# Minibinder mutations at an exposed strand of Cesiribacter SecB

A threonine midway along an exposed β-strand marked the centre of this site on the preprotein translocase subunit SecB from Cesiribacter. The starting design was a 64-residue minibinder.

Target sequence: MEKKKVNLGLSIAGIVELGFYVNEEVSLPEGKEAGLNITLSVEPQLAEEMVRFTVEAGFNLPDEPARFLAGGKVRTDYKVENLKSLAVKQGEEERLELPDQIAITMLSIAISHLRALLARSVCGTRHSHLILPIVNPAELFQQVKAKATNE

Starting binder sequence: QKEKGKIYFRENKDYYYLFFEKGGEVLAILLKKQKGLSLEDAKKVWYEFAKNRPEYQEVAELLQ

All structures and binding outcomes here came from a model, and none was measured.

The binder's third strand paired backbone to backbone with target residues L36 to V42, which included that threonine, T39. Its first two strands lay against the target helix bearing E139, L140, Q143, V144 and K147. On the other side, the binder's helix and a following loop reached target N37, E56, P65, F68 and K73. Each mutant was built on the best design so far and compared with it.

## L30Y

Once L30Y was adopted, the binder was predicted to bind more loosely. Binder L30, in the third strand, had made a backbone hydrogen bond with target I38, whereas the mutant could not be placed reliably on the target. Tyrosine has the same backbone groups, so its bulky ring may have crowded the pairing. L30 was kept.

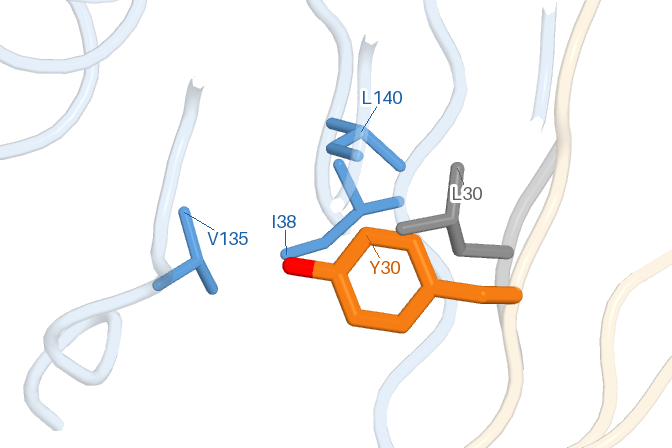
L30Y beside target I38, V135 and L140, with the old side chain in gray, the new one in orange and target residues in blue. These views use one predicted model apiece and draw its polar contacts as dashes; the discussion ignores those that don't recur across predictions.

## I29R/L30K/W46F

Introducing I29R/L30K/W46F left predicted binding about steady. In the third strand, I29 had rested on target T39, and arginine both packed against and hydrogen-bonded to target N37 and T39. K30 kept the backbone bond to target I38 and leaned on that residue too. In the helix, F46 gave up tryptophan's marginal contact with target N37. Elsewhere, binder E21 gained a salt bridge to target R95, while binder Y56 left target T39. Gains and losses may have cancelled, and none of the mutations was kept.

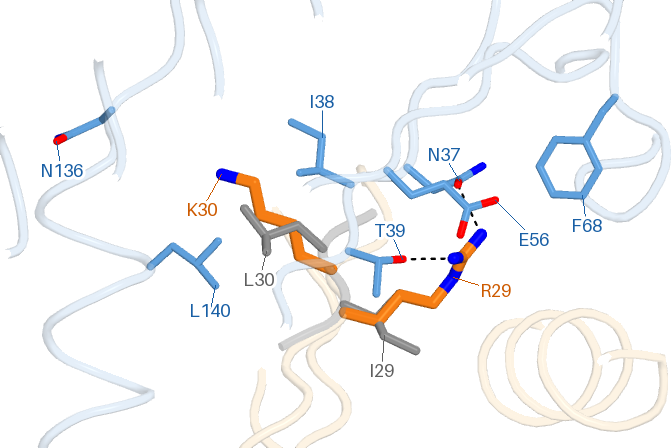
I29R and L30K with target N37, I38, T39 and neighbouring residues.

## E25N

Relative to the best design so far, E25N seemed to leave predicted complex formation unaffected. Binder E25, early in the third strand, had sat near the like charge of target E43. Asparagine removed that pairing but only grazed target V42, E43 and P44. Removing the charge was apparently not enough to help, and E25 stayed.

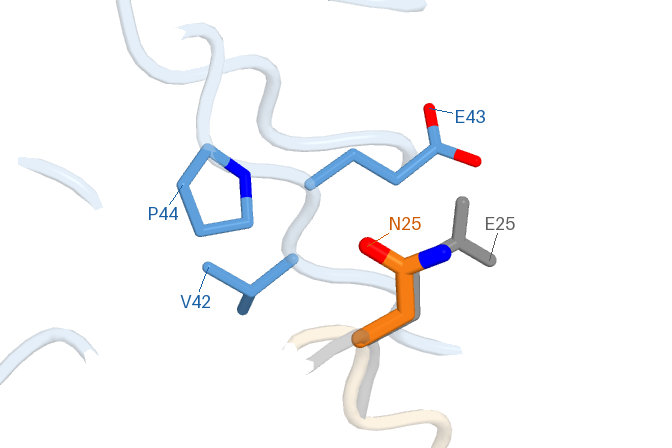
E25N next to target V42, E43 and P44.

## V26K/L30Q/F49Y

The prediction for V26K/L30Q/F49Y was reduced affinity. Binder V26 and L30 had made backbone bonds with target V42 and I38, and F49 in the helix had packed against target N37 and F68. The mutant gave no dependable binding arrangement. Making both strand positions polar may have destabilized the pairing, but the mutations could not be judged separately, and all were dropped.

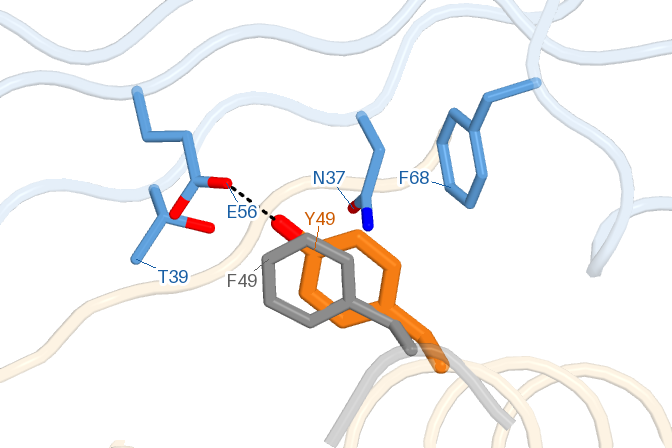
F49Y among target N37, T39, E56 and F68.

## R53F

With R53F in place, modelled binding was looser. Binder R53, in the loop after the helix, had formed a salt bridge with target E56, and the mutant's position on the target was uncertain. Phenylalanine cannot pair with a carboxylate, which suggested that the bridge helped anchor this side of the interface. R53 was retained.

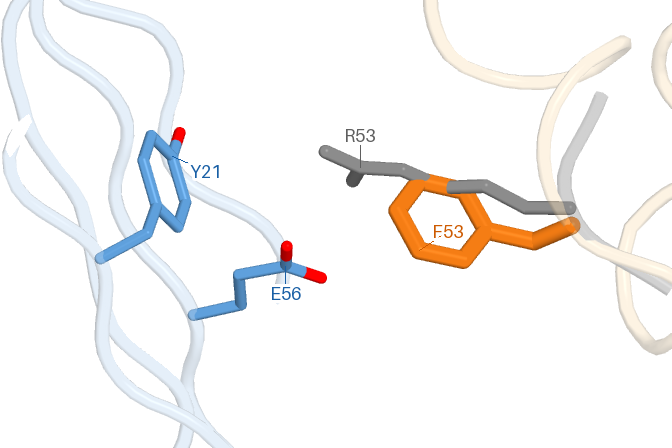
R53F near target Y21 and E56, with the mutant laid onto the earlier design's pose.

## Y8F

Introducing Y8F gave essentially unchanged predicted binding. In the first strand, Y8 had lain against target K147, while phenylalanine lay against neighbouring target A148. Binder E21 also stopped packing on target K147. The hydroxyl appeared dispensable at this edge of the site, but removing it brought no gain, so Y8 stayed.

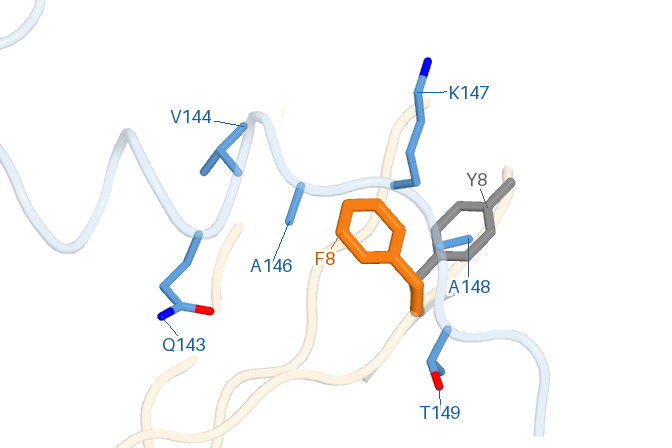
Y8F beside the target stretch from Q143 to T149, including K147 and A148.

## Q34M

Compared with the best design so far, Q34M seemed to favor complex formation in the model. Binder Q34, in the loop after the third strand, had hydrogen-bonded to the backbone of target E33. Methionine instead spread across target E33, A34, G35 and P62. Burying a flexible nonpolar chain against these small residues and the proline ring was probably worth more than an exposed hydrogen bond, even though binder E3 now sat near the like charge of target E93. Q34M was carried forward.

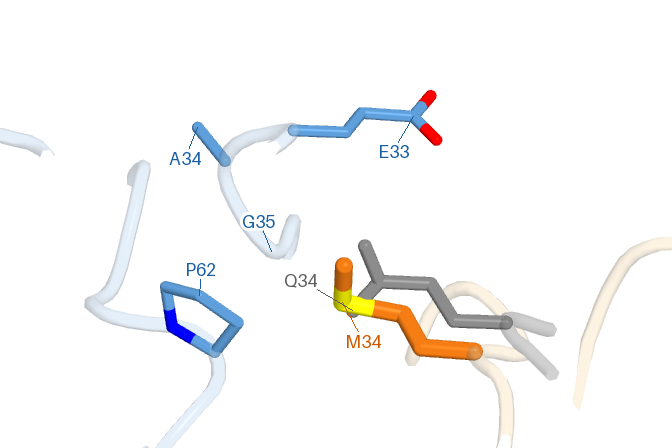
Q34M with target E33, A34, G35 and P62.

## L31V

L31V was predicted to be affinity-reducing. Binder L31, in the third strand, had packed against target N37, but the shorter valine only brushed target L36 and N37. A hydrogen bond from binder W46 to target N37 also disappeared. Valine generally suits β-strands, so the likelier problem was its lack of reach. L31 was kept.

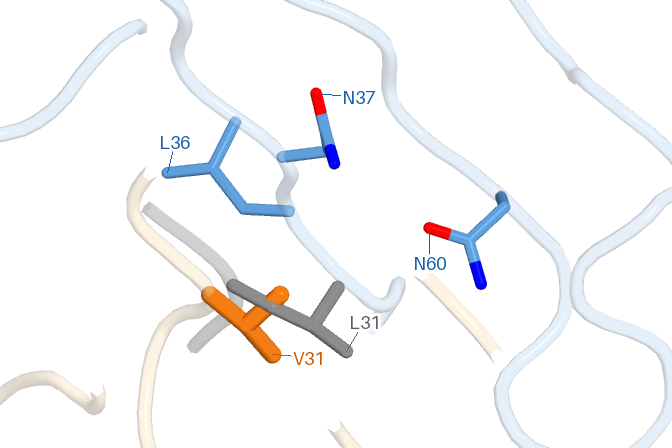
L31V near target L36, N37 and N60.

## V26L

Once V26L was adopted, the binder was expected to grip the target more tightly. Leucine preserved valine's backbone bond with target V42 and also reached target V144. The extra length apparently let one binder residue both pair with the target's strand and bury nonpolar surface against its helix. V26L joined Q34M in the best design so far.

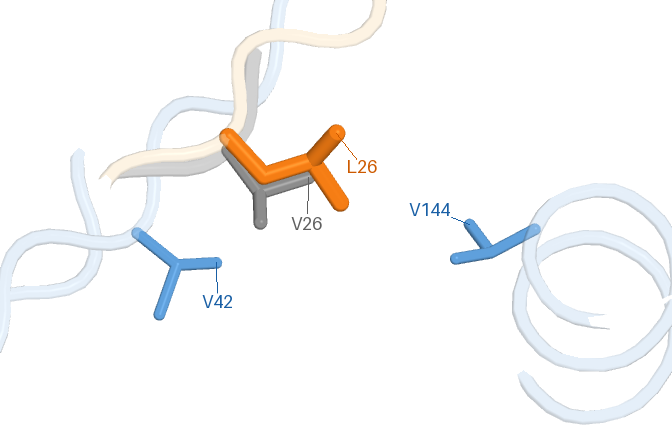
V26L with target V42 and V144.

## I29H/R53Y/Y56N

Introducing I29H/R53Y/Y56N gave far looser predicted binding. Binder I29 was by now only skimming the target strand, and histidine added packing and a hydrogen bond at target T39. In the binder loop, however, Y53 lost the salt bridge to target E56 and hardly met it or target Y21. N56 made no lasting contact, whereas tyrosine had rested on target T39 and hydrogen-bonded to target K73. The loop losses were the likely cause, consistent with R53F, though no mutation was isolated here. All were discarded.

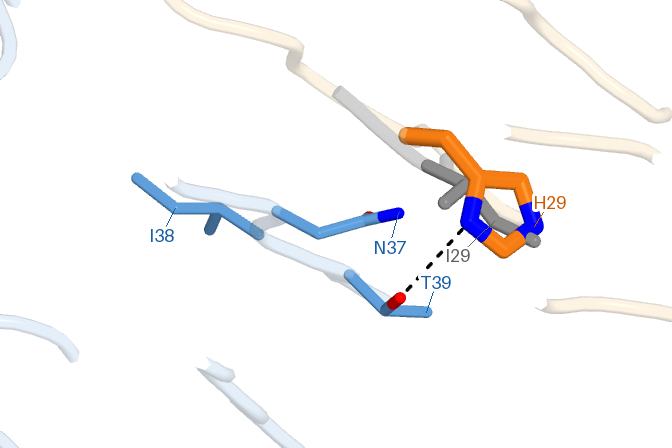
I29H facing target N37, I38 and T39.

## R10F/L26F/F49Y

Against the best design so far, R10F/L26F/F49Y appeared to disfavor predicted complex formation. In the first strand, F10 packed on target Q143 and K147, which arginine had only grazed. F26 kept its backbone bond but rested on target V42 instead of V144. In the helix, Y49 exchanged packing on target E56 and F68 for hydrogen bonds to target T39 and E56.

Binder Y17 also left target Q143, and the salt bridge from binder E21 to target K147 broke. The new rings may have disturbed the fit against the target helix, but none could be singled out. The mutant was not kept.

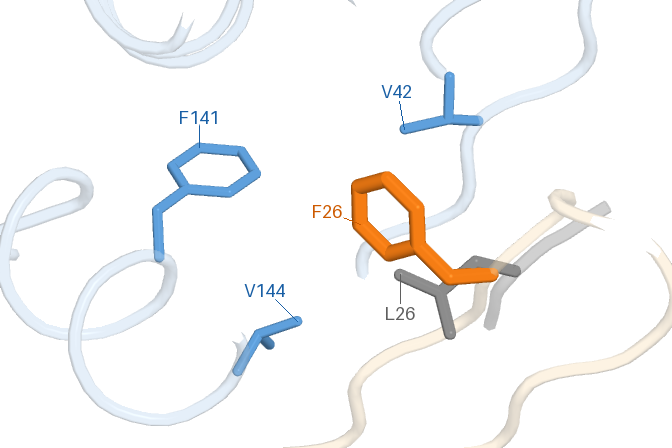
L26F among target V42, F141 and V144.

## V45I

The model marked V45I as affinity-reducing. Both valine and isoleucine at this binder helix position packed against target P65. The only contact lost was between binder M34 and target G35, so the contacts did not clearly explain the result. V45 stayed.

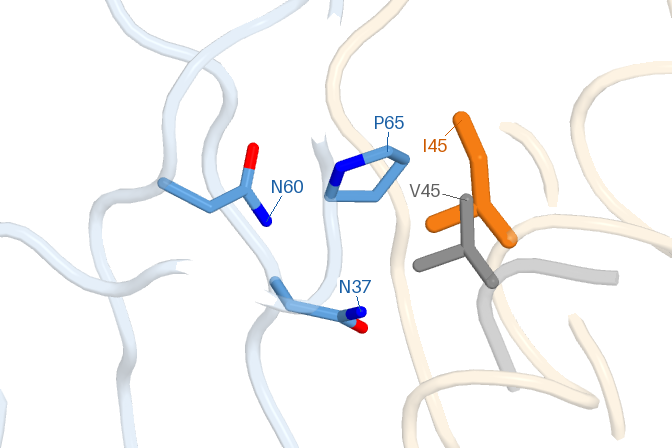
V45I near target N37, N60 and P65.

## E11T/N12K/L27H

With E11T/N12K/L27H adopted, the binder was predicted to bind far more loosely. In the first strand, T11 lost glutamate's faint contact with target Q143. K12 packed on target E139 and Q143, but it lacked asparagine's hydrogen bond to E139 and formed no salt bridge despite its opposite charge. In the third strand, H27 rested on target S41 as leucine had.

Binder L30 lost packing it had acquired on target L140, and binder Y17 left target Q143, although binder F19 and R10 picked up contacts with those target residues. A poorer fit along the target helix was a plausible cause. The whole set was dropped.

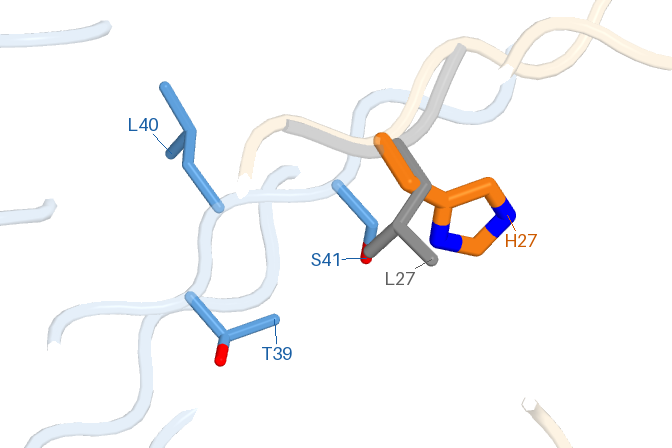
L27H beside target T39, L40 and S41.

## L30Y in the V26L/Q34M background

Introducing L30Y into this background gave much looser modelled binding. Binder L30 now packed on target L140 as well as making its backbone bond with target I38, and the tyrosine mutant again had no reliable placement. Since flexible lysine had been tolerated here in a combined mutant, the rigid ring's bulk seemed a better explanation than polarity alone. L30 was retained.

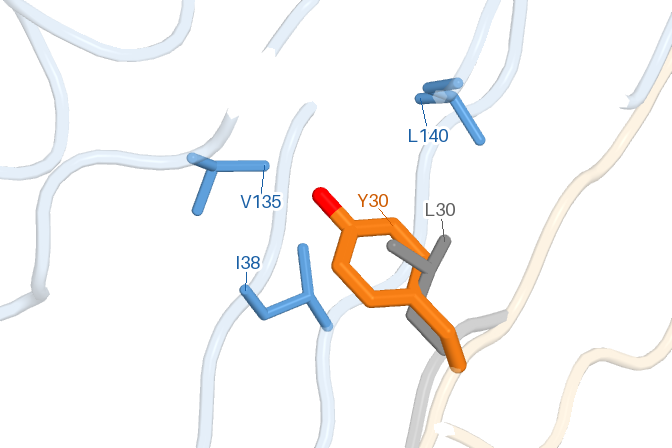
L30Y with target I38, V135 and L140.

## K2E

Relative to the best design so far, K2E seemed to leave computed complex formation about the same. Neither lysine nor glutamate at the binder's N-terminal end made a persistent target contact, so the charge reversal probably lay too far away to matter. K2 stayed.

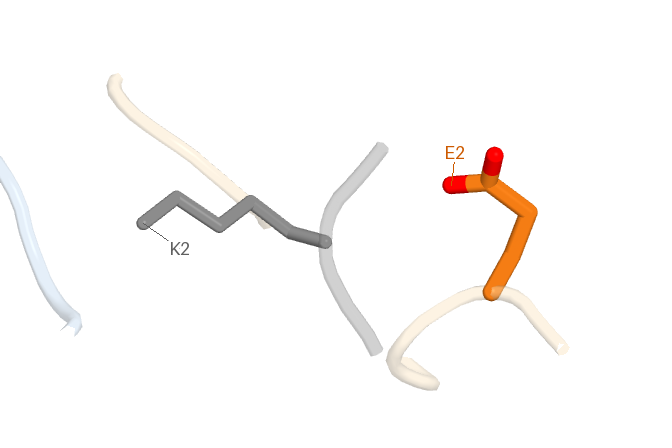
K2E, with the old binder laid onto the new pose and no target residue close enough to draw.

## E25K/I29M/F49M

E25K/I29M/F49M was predicted to be affinity-enhancing. K25 turned the like-charge pairing with target E43 into a salt bridge while still packing against it. M29 settled on target T39, which isoleucine had been only skimming, and M49 moved from target E56 and F68 to target N37.

Binder W46 lost its hydrogen bond to target N37, binder M34 left target G35, and binder R53 came near the like charge of target K73. The new salt bridge and adaptable methionines plausibly outweighed these changes, though their shares could not be separated. All three mutations were carried forward.

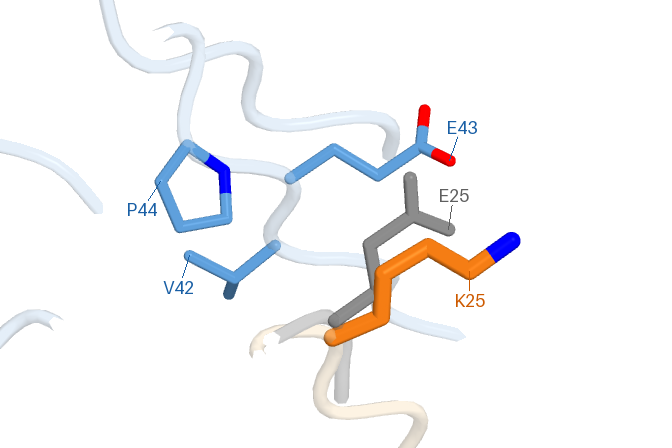
E25K next to target V42, E43 and P44.

## Overall best design

The best design carried E25K/V26L/I29M/Q34M/F49M. It was predicted to bind far better than the starting design, and its interface was modelled with confidence.

Final binder sequence: QKEKGKIYFRENKDYYYLFFEKGGKLLAMLLKKMKGLSLEDAKKVWYEMAKNRPEYQEVAELLQ

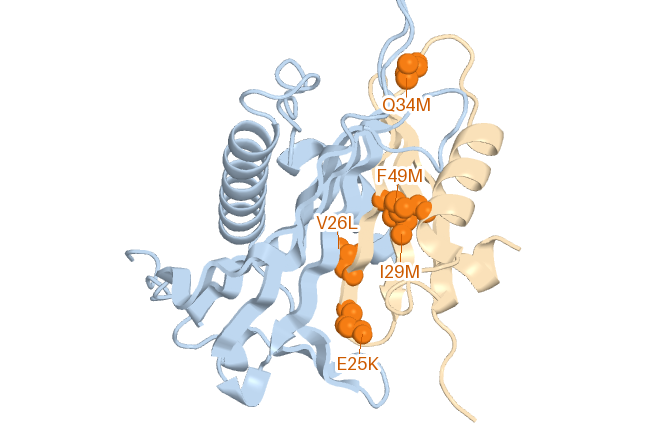
The whole final complex, with the target in pale blue, the binder in pale orange and side chains that differ from the start as orange spheres.

## What the predictions favored

The interface rested on backbone pairing of binder positions 26, 28, 30 and 32 with target V42, L40, I38 and L36. The predictions favored aliphatic side chains with enough reach around it: leucine at 26 for target V144, at 30 for target L140 and at 31 for target N37, and methionine at 34 for the target surface around A34 and P62. Methionines at 29 and 49, with lysine at 25 opposite target E43, were favored as a set.

At the edges, the predictions supported arginine at binder position 53 for target E56. The best design also kept N12 bonded to target E139, Y17 and F19 against the target helix, and Y56 on target T39, though none of these was tested alone.

The predictions argued against tyrosine at 30, phenylalanine at 53, shortening 31 to valine and enlarging 45 to isoleucine. Tyrosine at 49 and lysine or phenylalanine at 26 appeared only in combinations predicted to bind less well, so they remained suspect without being individually ruled out.